Design review of a minibinder against a CpeT-like protein

The target was a CpeT-like protein, or possibly one domain of it. The site lay mainly across beta strands and adjoining loops, where hydrophobic and charged side chains mingled. All structures and binding effects here were computed rather than measured, so experiments could differ.

Target sequence: MSSFEEALCGHYSNKSQAYSDPQKWPLIHIEWTEIKKGKILECRSWYEYEGRDKPYKHFRAKYKRIHDDIIECDTLDLKRNKKGCGFVFVRMDDGTWWGETNGPCIVNDINITALARFNGTDYWSFDNGRRLRSGAFVWGKEEKDGEFHFLKLPK

Starting binder, 86 residues: MKELEEVYKKLMKKVSNNERLQAHLKAIYLLITKKPEDGGKGDIDEEELEDFLRQALDVYEENGLDEEIKEEIEIFAKIAISIYLK

A model of the two together, with the target as the first chain:
């Protein structure tokens, strides 16, 4: 079984998914890097057209292992220089890590739901935002629309 | 502990088609039954445990699972809380 860091860290793209259905899936890159071993990760997400230097999402994650198979994260949103949402990751029996926002994730009256799962080669993610009071959908994907599906690129 | 393990295993089989719910239930089970081997923080407080349990029920309710499974999640939760408080 891969460690959490081995399963997560690397450079990913959803190129195959984006090419198969380009009107539904933009071509996106995700990069996870270990900044401080065992303690701090950095995540950068960018659209292919914008390039790595103009990410739409950029944050650091301070993480700790609260159990051999459970990782708890607090995040710092580097674009806003503010605390981001917390996450909890759980290693499943097949070695896949499942992650979800830990408790309410509210930004500017938007309640954010984010899921990620990964196994060292594949990375799936899903997120959306809903108005806090009404629950009205604002952005992202609904669960029925499926997940972004990324593959880890060779170094 | 034996009672919790039996309920946990039964419940995990019943929700085998809902990996998200399985992840929440596994997290709760592991936090109650297993210490980290590397000496990290093994204990969570009662509020954190209740948050994990609430999230599991929220996932269940969003997916519209049947009443029998809801009852079993609640039984699992009661046993888990009982063990944690003792």

At the start, the binder's second helix made most of the contacts. Its R20 lay against target W98 and L115 and paired with target E100, while its K26 reached target V90, R91 and D93. From the third helix, binder F52 rested on target V88. Each step changed the binder that was then the best so far, called the current lead.

Grafting E48R and D51K onto the starting design improved its predicted grip, and the result became the current lead. Both sit on the third helix. Binder E48 had faced the like charge of target E72, whereas R48 formed a salt bridge with it and lay against target I66, though near the positive target K64. Binder K51 reached target N102 and G103, where D51 had made no steady contact. Turning repulsion into attraction probably helped, but neither change was tested alone.

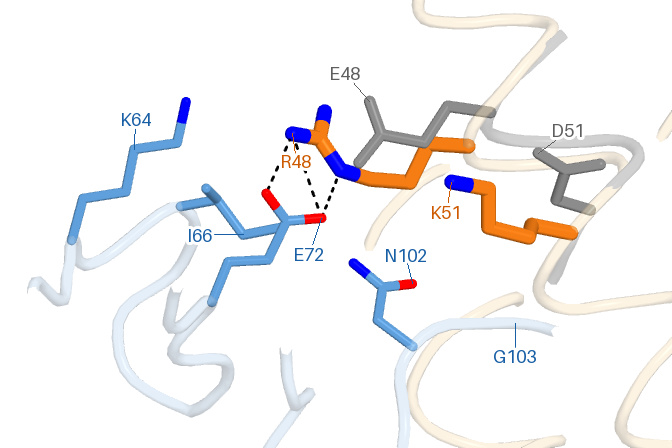
E48R and D51K, with old side chains in gray, new ones in orange, and target K64, I66, E72, N102 and G103 in blue. Only one of the repeated predictions is pictured each time, with dashes for its possible hydrogen bonds; only those that persist from model to model count as bonds in the text.

My read on E19S, A23Q and L31Y was a predicted loss in affinity, and they were dropped. On the second helix, binder S19 lost the glutamate's salt bridge to target R117, and binder Y31 only grazed target I70. Binder Q23 gained hydrogen bonds to the target backbone at V88 and W98 but left target M92. The new bonds apparently did not cover the losses.

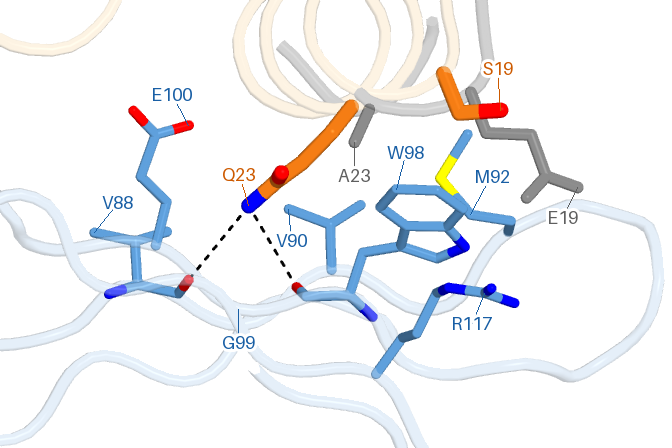
A23Q and E19S beside target V88, V90, M92, W98 and R117.

In the model, E19K and R48M rendered the binder less sticky, so the current lead stood. Binder K19 still touched target W98, and binder M48 target I66, but the respective salt bridges to target R117 and E72 were gone. Either loss could have mattered.

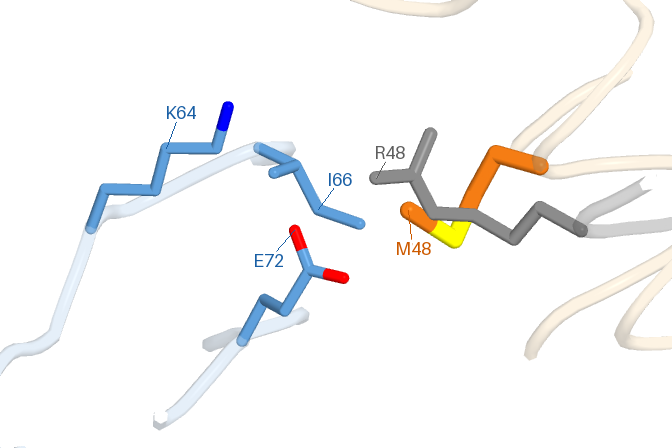
R48M beside target K64, I66 and E72.

Adding E19V, R20F and R48W to the current lead greatly loosened its predicted grip, and none was kept. The variant could not be placed reliably on the target, so its contacts were unknown. Each change put a hydrophobic residue where a salt bridge had been, to target R117, E100 and E72 respectively, which plausibly removed too much charge pairing.

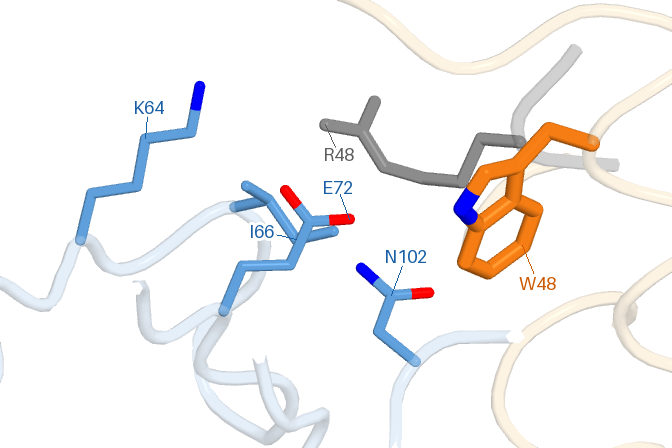
R48W laid onto the earlier design's pose, with target K64, I66, E72 and N102.

For F52Y, the prediction was a gain in affinity, making this the current lead. The ring on the third helix stayed against target V88, and its new hydroxyl formed a hydrogen bond to target E72. Nearby contacts also shifted, but this single change suggested that tyrosine suits a spot where hydrophobic surface borders a carboxylate.

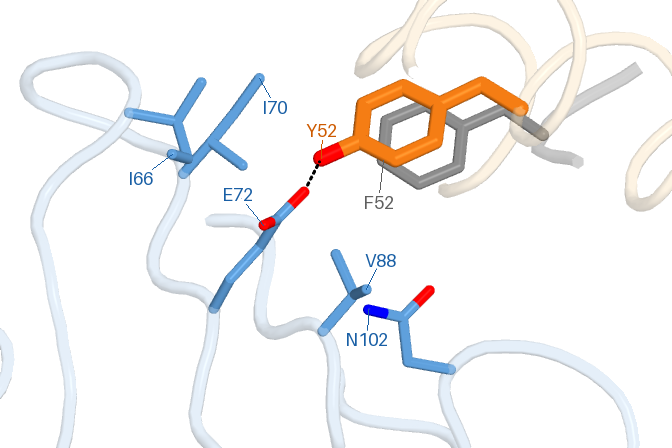
F52Y among target I66, I70, E72, V88 and N102.

Q55M left the modelled binder about as sticky as before and was not retained. On the third helix, methionine lay against target N102 as well as G103, while binder K51 lost its hydrogen bond to the backbone of target N102. The effects may have cancelled.

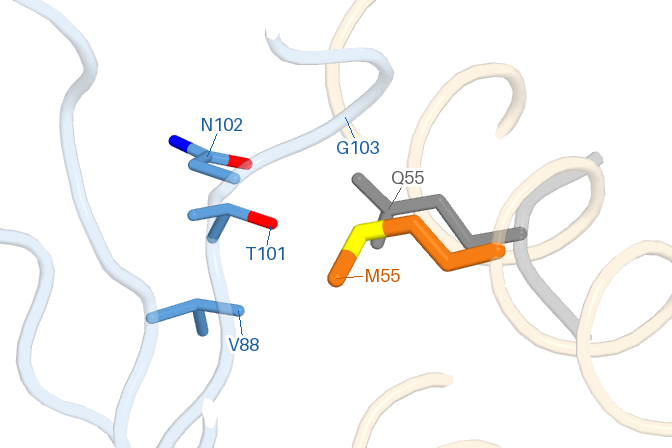
Q55M beside target V88, T101, N102 and G103.

Grafting R20E, K51R and Y52F onto the current lead sharply weakened its computed grip, and the set was discarded. Binder E20 put a negative charge beside target E100, the arginine's former partner, and no longer reached target L115. Binder F52 gave up the hydrogen bond to target E72. Binder R51 gained a salt bridge to that glutamate, seemingly too little to compensate.

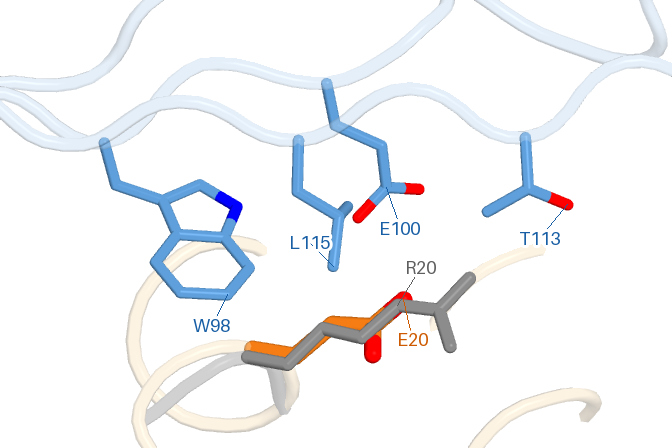
R20E beside target W98, E100, T113 and L115.

My read on K26W and L30K was a large predicted loss in affinity, so neither went forward. Binder W26 kept the hydrogen bond to the backbone of target R91 but lost the salt bridge to target D93. Binder K30 paired with target D69 yet abandoned the leucine's contacts with target H67 and I70. This part of the second helix may need its charge at 26 and its hydrophobic group at 30.

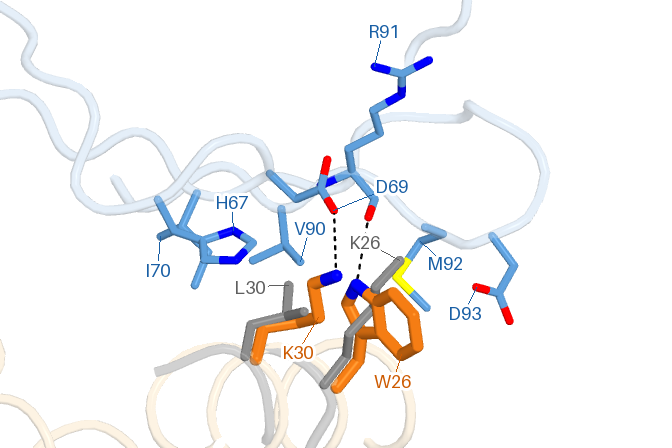
K26W and L30K with target H67, D69, I70, V90, R91 and D93.

E19G and K26R made the binder stickier in the prediction, and both entered the current lead. Binder R26 kept the links to target D93 and the R91 backbone and added a salt bridge to target D69. Binder G19 gave up its pairing with target R117 and only brushed target W98. Arginine's broad charged group can span neighbouring carboxylates, a plausible source of the gain, though a contribution from glycine could not be excluded.

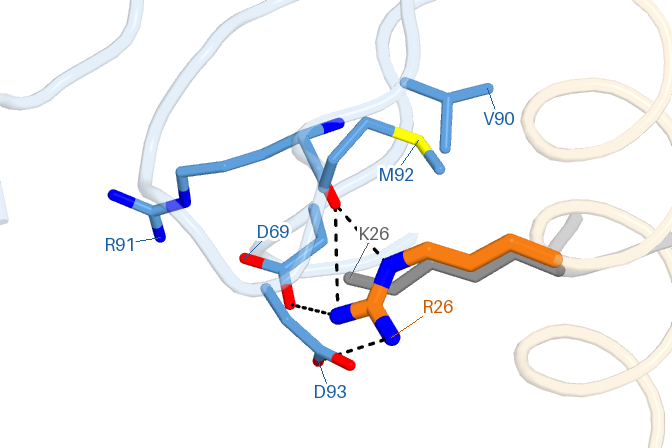
K26R among target D69, V90, R91, M92 and D93.

Bringing N18S, Q55M and N63Q into the current lead tightened its predicted grip, and all were kept. On the third helix, Q63 gained a hydrogen bond to target E143, and M55 traded a hydrogen bond to target N102 for packing against target V88 and N102. Binder position 18, in a loop, made no steady contact either way. Since Q55M alone had made little difference earlier, the gain may have depended on its companions or the altered background.

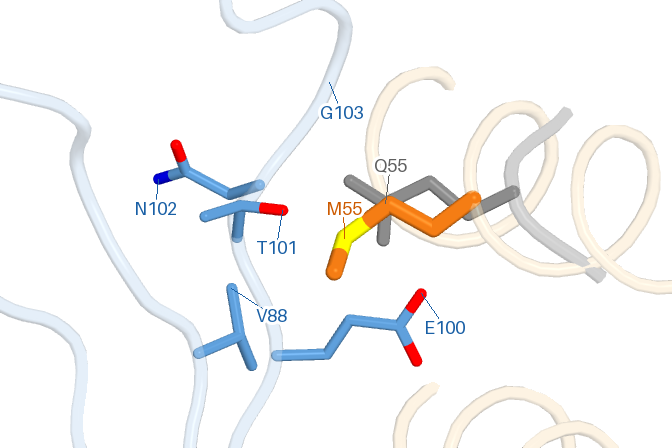
Q55M beside target V88, E100, T101, N102 and G103.

For G42S, the prediction was no real difference in affinity, and glycine stayed. Neither residue at this binder loop position made lasting contact with the target.

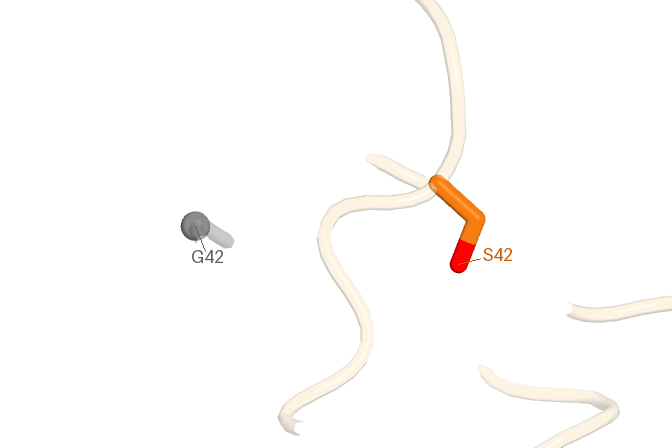
G42S with the old binder laid onto the new pose and no target residue close enough to draw.

R20N, L31I and R48N rendered the modelled binder far less sticky and were rejected. The short, neutral asparagines scarcely reached the target, losing the salt bridges from binder position 20 to target E100 and E143 and from position 48 to target E72. The arginines' packing largely went too. Binder position 31 was marginal before and after, so the arginines seemed the likelier cause.

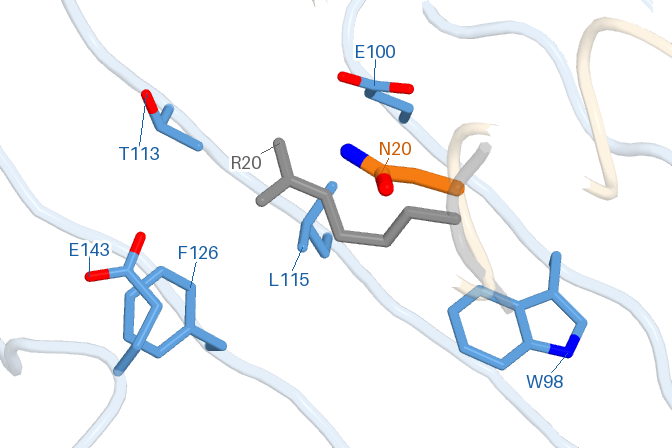
R20N with target W98, E100, L115, F126 and E143.

Grafting P36Q and R48K onto the current lead left its predicted grip essentially unchanged, and neither was adopted. Binder K48 preserved the packing against target I66 and the salt bridge to target E72, while binder position 36 had no steady contact. Either long, positive side chain appeared to serve at 48.

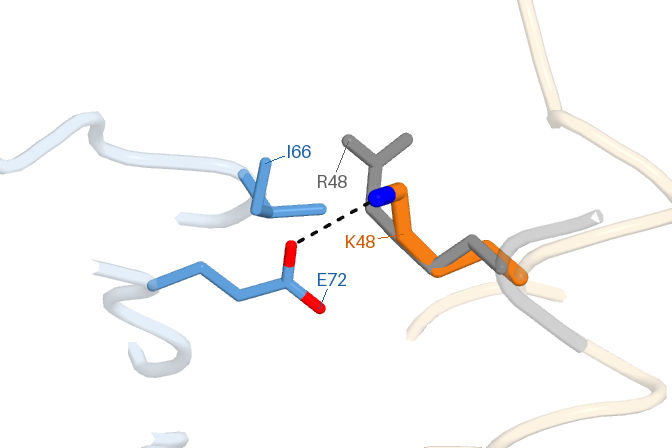
R48K beside target I66 and E72.

My read on G39L and M55F was a predicted drop in affinity, so the current lead stood. Binder F55 touched target N102 and G103 but lost the methionine's contact with target V88. Binder loop position 39 stayed out of the interface. A rigid ring may fit less well than flexible methionine, although replacing the loop glycine could also have carried a cost.

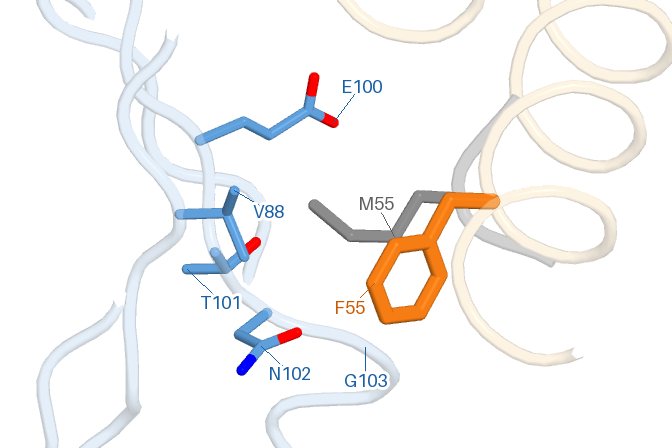
M55F beside target V88, E100, T101, N102 and G103.

G39E made the binder no more or less sticky in the model and was set aside. Like glycine, glutamate in this loop found no steady partner on the target.

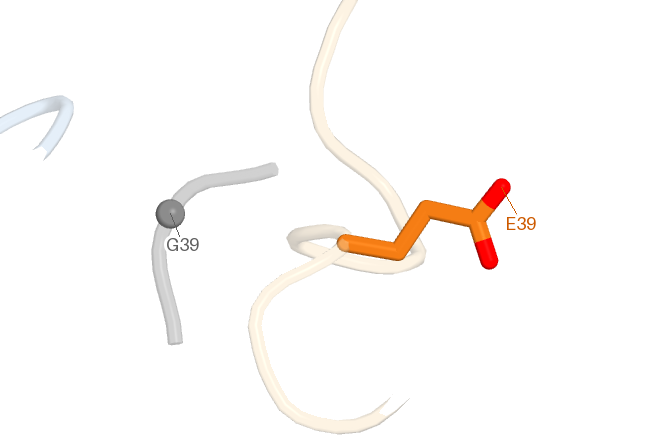
G39E with the old binder overlaid on the new pose and no target residue within drawing range.

Adding P36V improved the current lead's predicted grip, and the change was kept. Neither proline nor valine at this position in the second helix made steady contact with the target, so the contacts did not explain the gain.

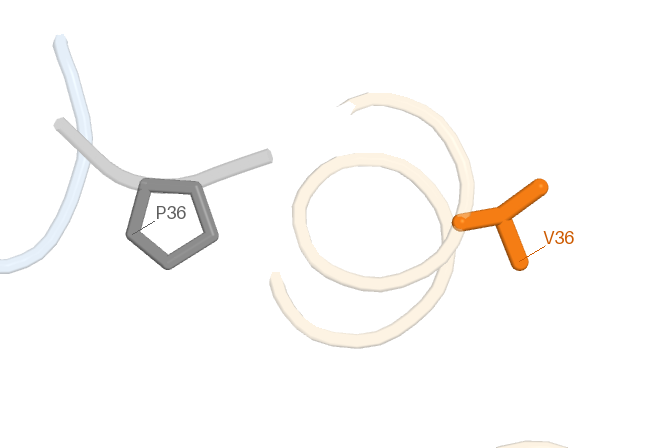
P36V with the old binder laid onto the new pose and no target residue near enough to show.

For G19P and R48E, the prediction was a loss in affinity, and both were dropped. Binder P19 gained packing against target W98, but binder E48 lost contact with target I66 and replaced the salt bridge to target E72 with a like charge. Repulsion was a likely cause, though the proline's effect was not separated from it.

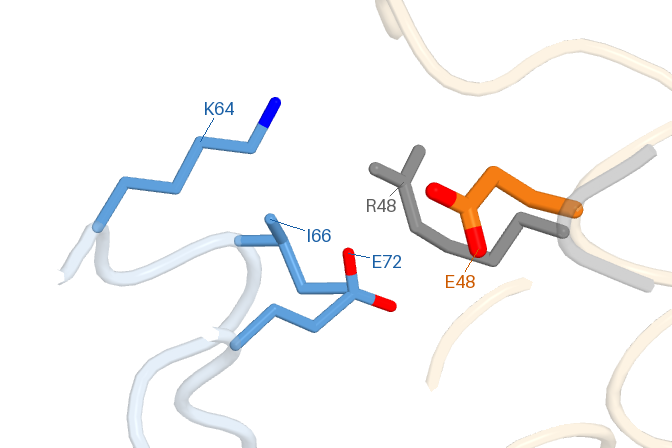
R48E beside target K64, I66 and E72.

The best design overall was the one produced by the P36V step. It carried N18S, E19G, K26R, P36V, E48R, D51K, F52Y, Q55M and N63Q, and was predicted to bind far better than the start, with a confidently modelled interface.

Final binder: MKELEEVYKKLMKKVSNSGRLQAHLRAIYLLITKKVEDGGKGDIDEERLEKYLRMALDVYEEQGLDEEIKEEIEIFAKIAISIYLK

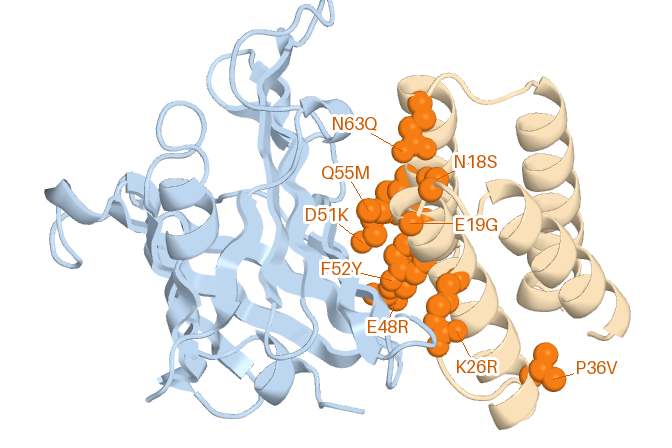
The whole final complex, with the target in pale blue, the binder in pale orange and side chains that differ from the start as orange spheres.

The predictions favored long, positive binder side chains that paired with the target's acidic residues while lying across its hydrophobic ones. On the second helix, that meant arginine at 20, meeting target E100 and E143 over W98 and L115, and arginine at 26, meeting target D69 and D93 over V90 and M92. Alongside them, the small binder A23 sat against target W98, binder H24 hydrogen-bonded to target E100, and the hydrophobic binder L30 covered target H67 and I70.

On the third helix, the predictions favored surrounding target E72 with partners: arginine or lysine at binder position 48, lysine at 51 and tyrosine at 52. The tyrosine, whose predicted benefit was shown on its own, also covered target V88, as did methionine at binder position 55. Changes made alone at binder loop positions 39 and 42 offered little, and the salt bridge from binder position 19 appeared dispensable.

The predictions disfavored designs with acidic or uncharged residues at binder positions 20 or 48, tryptophan at 26 together with lysine at 30, or phenylalanine at 55. Each of those warnings came from combined changes, so the best supported was the one that recurred: avoid taking positive charge away from target E100 and E72.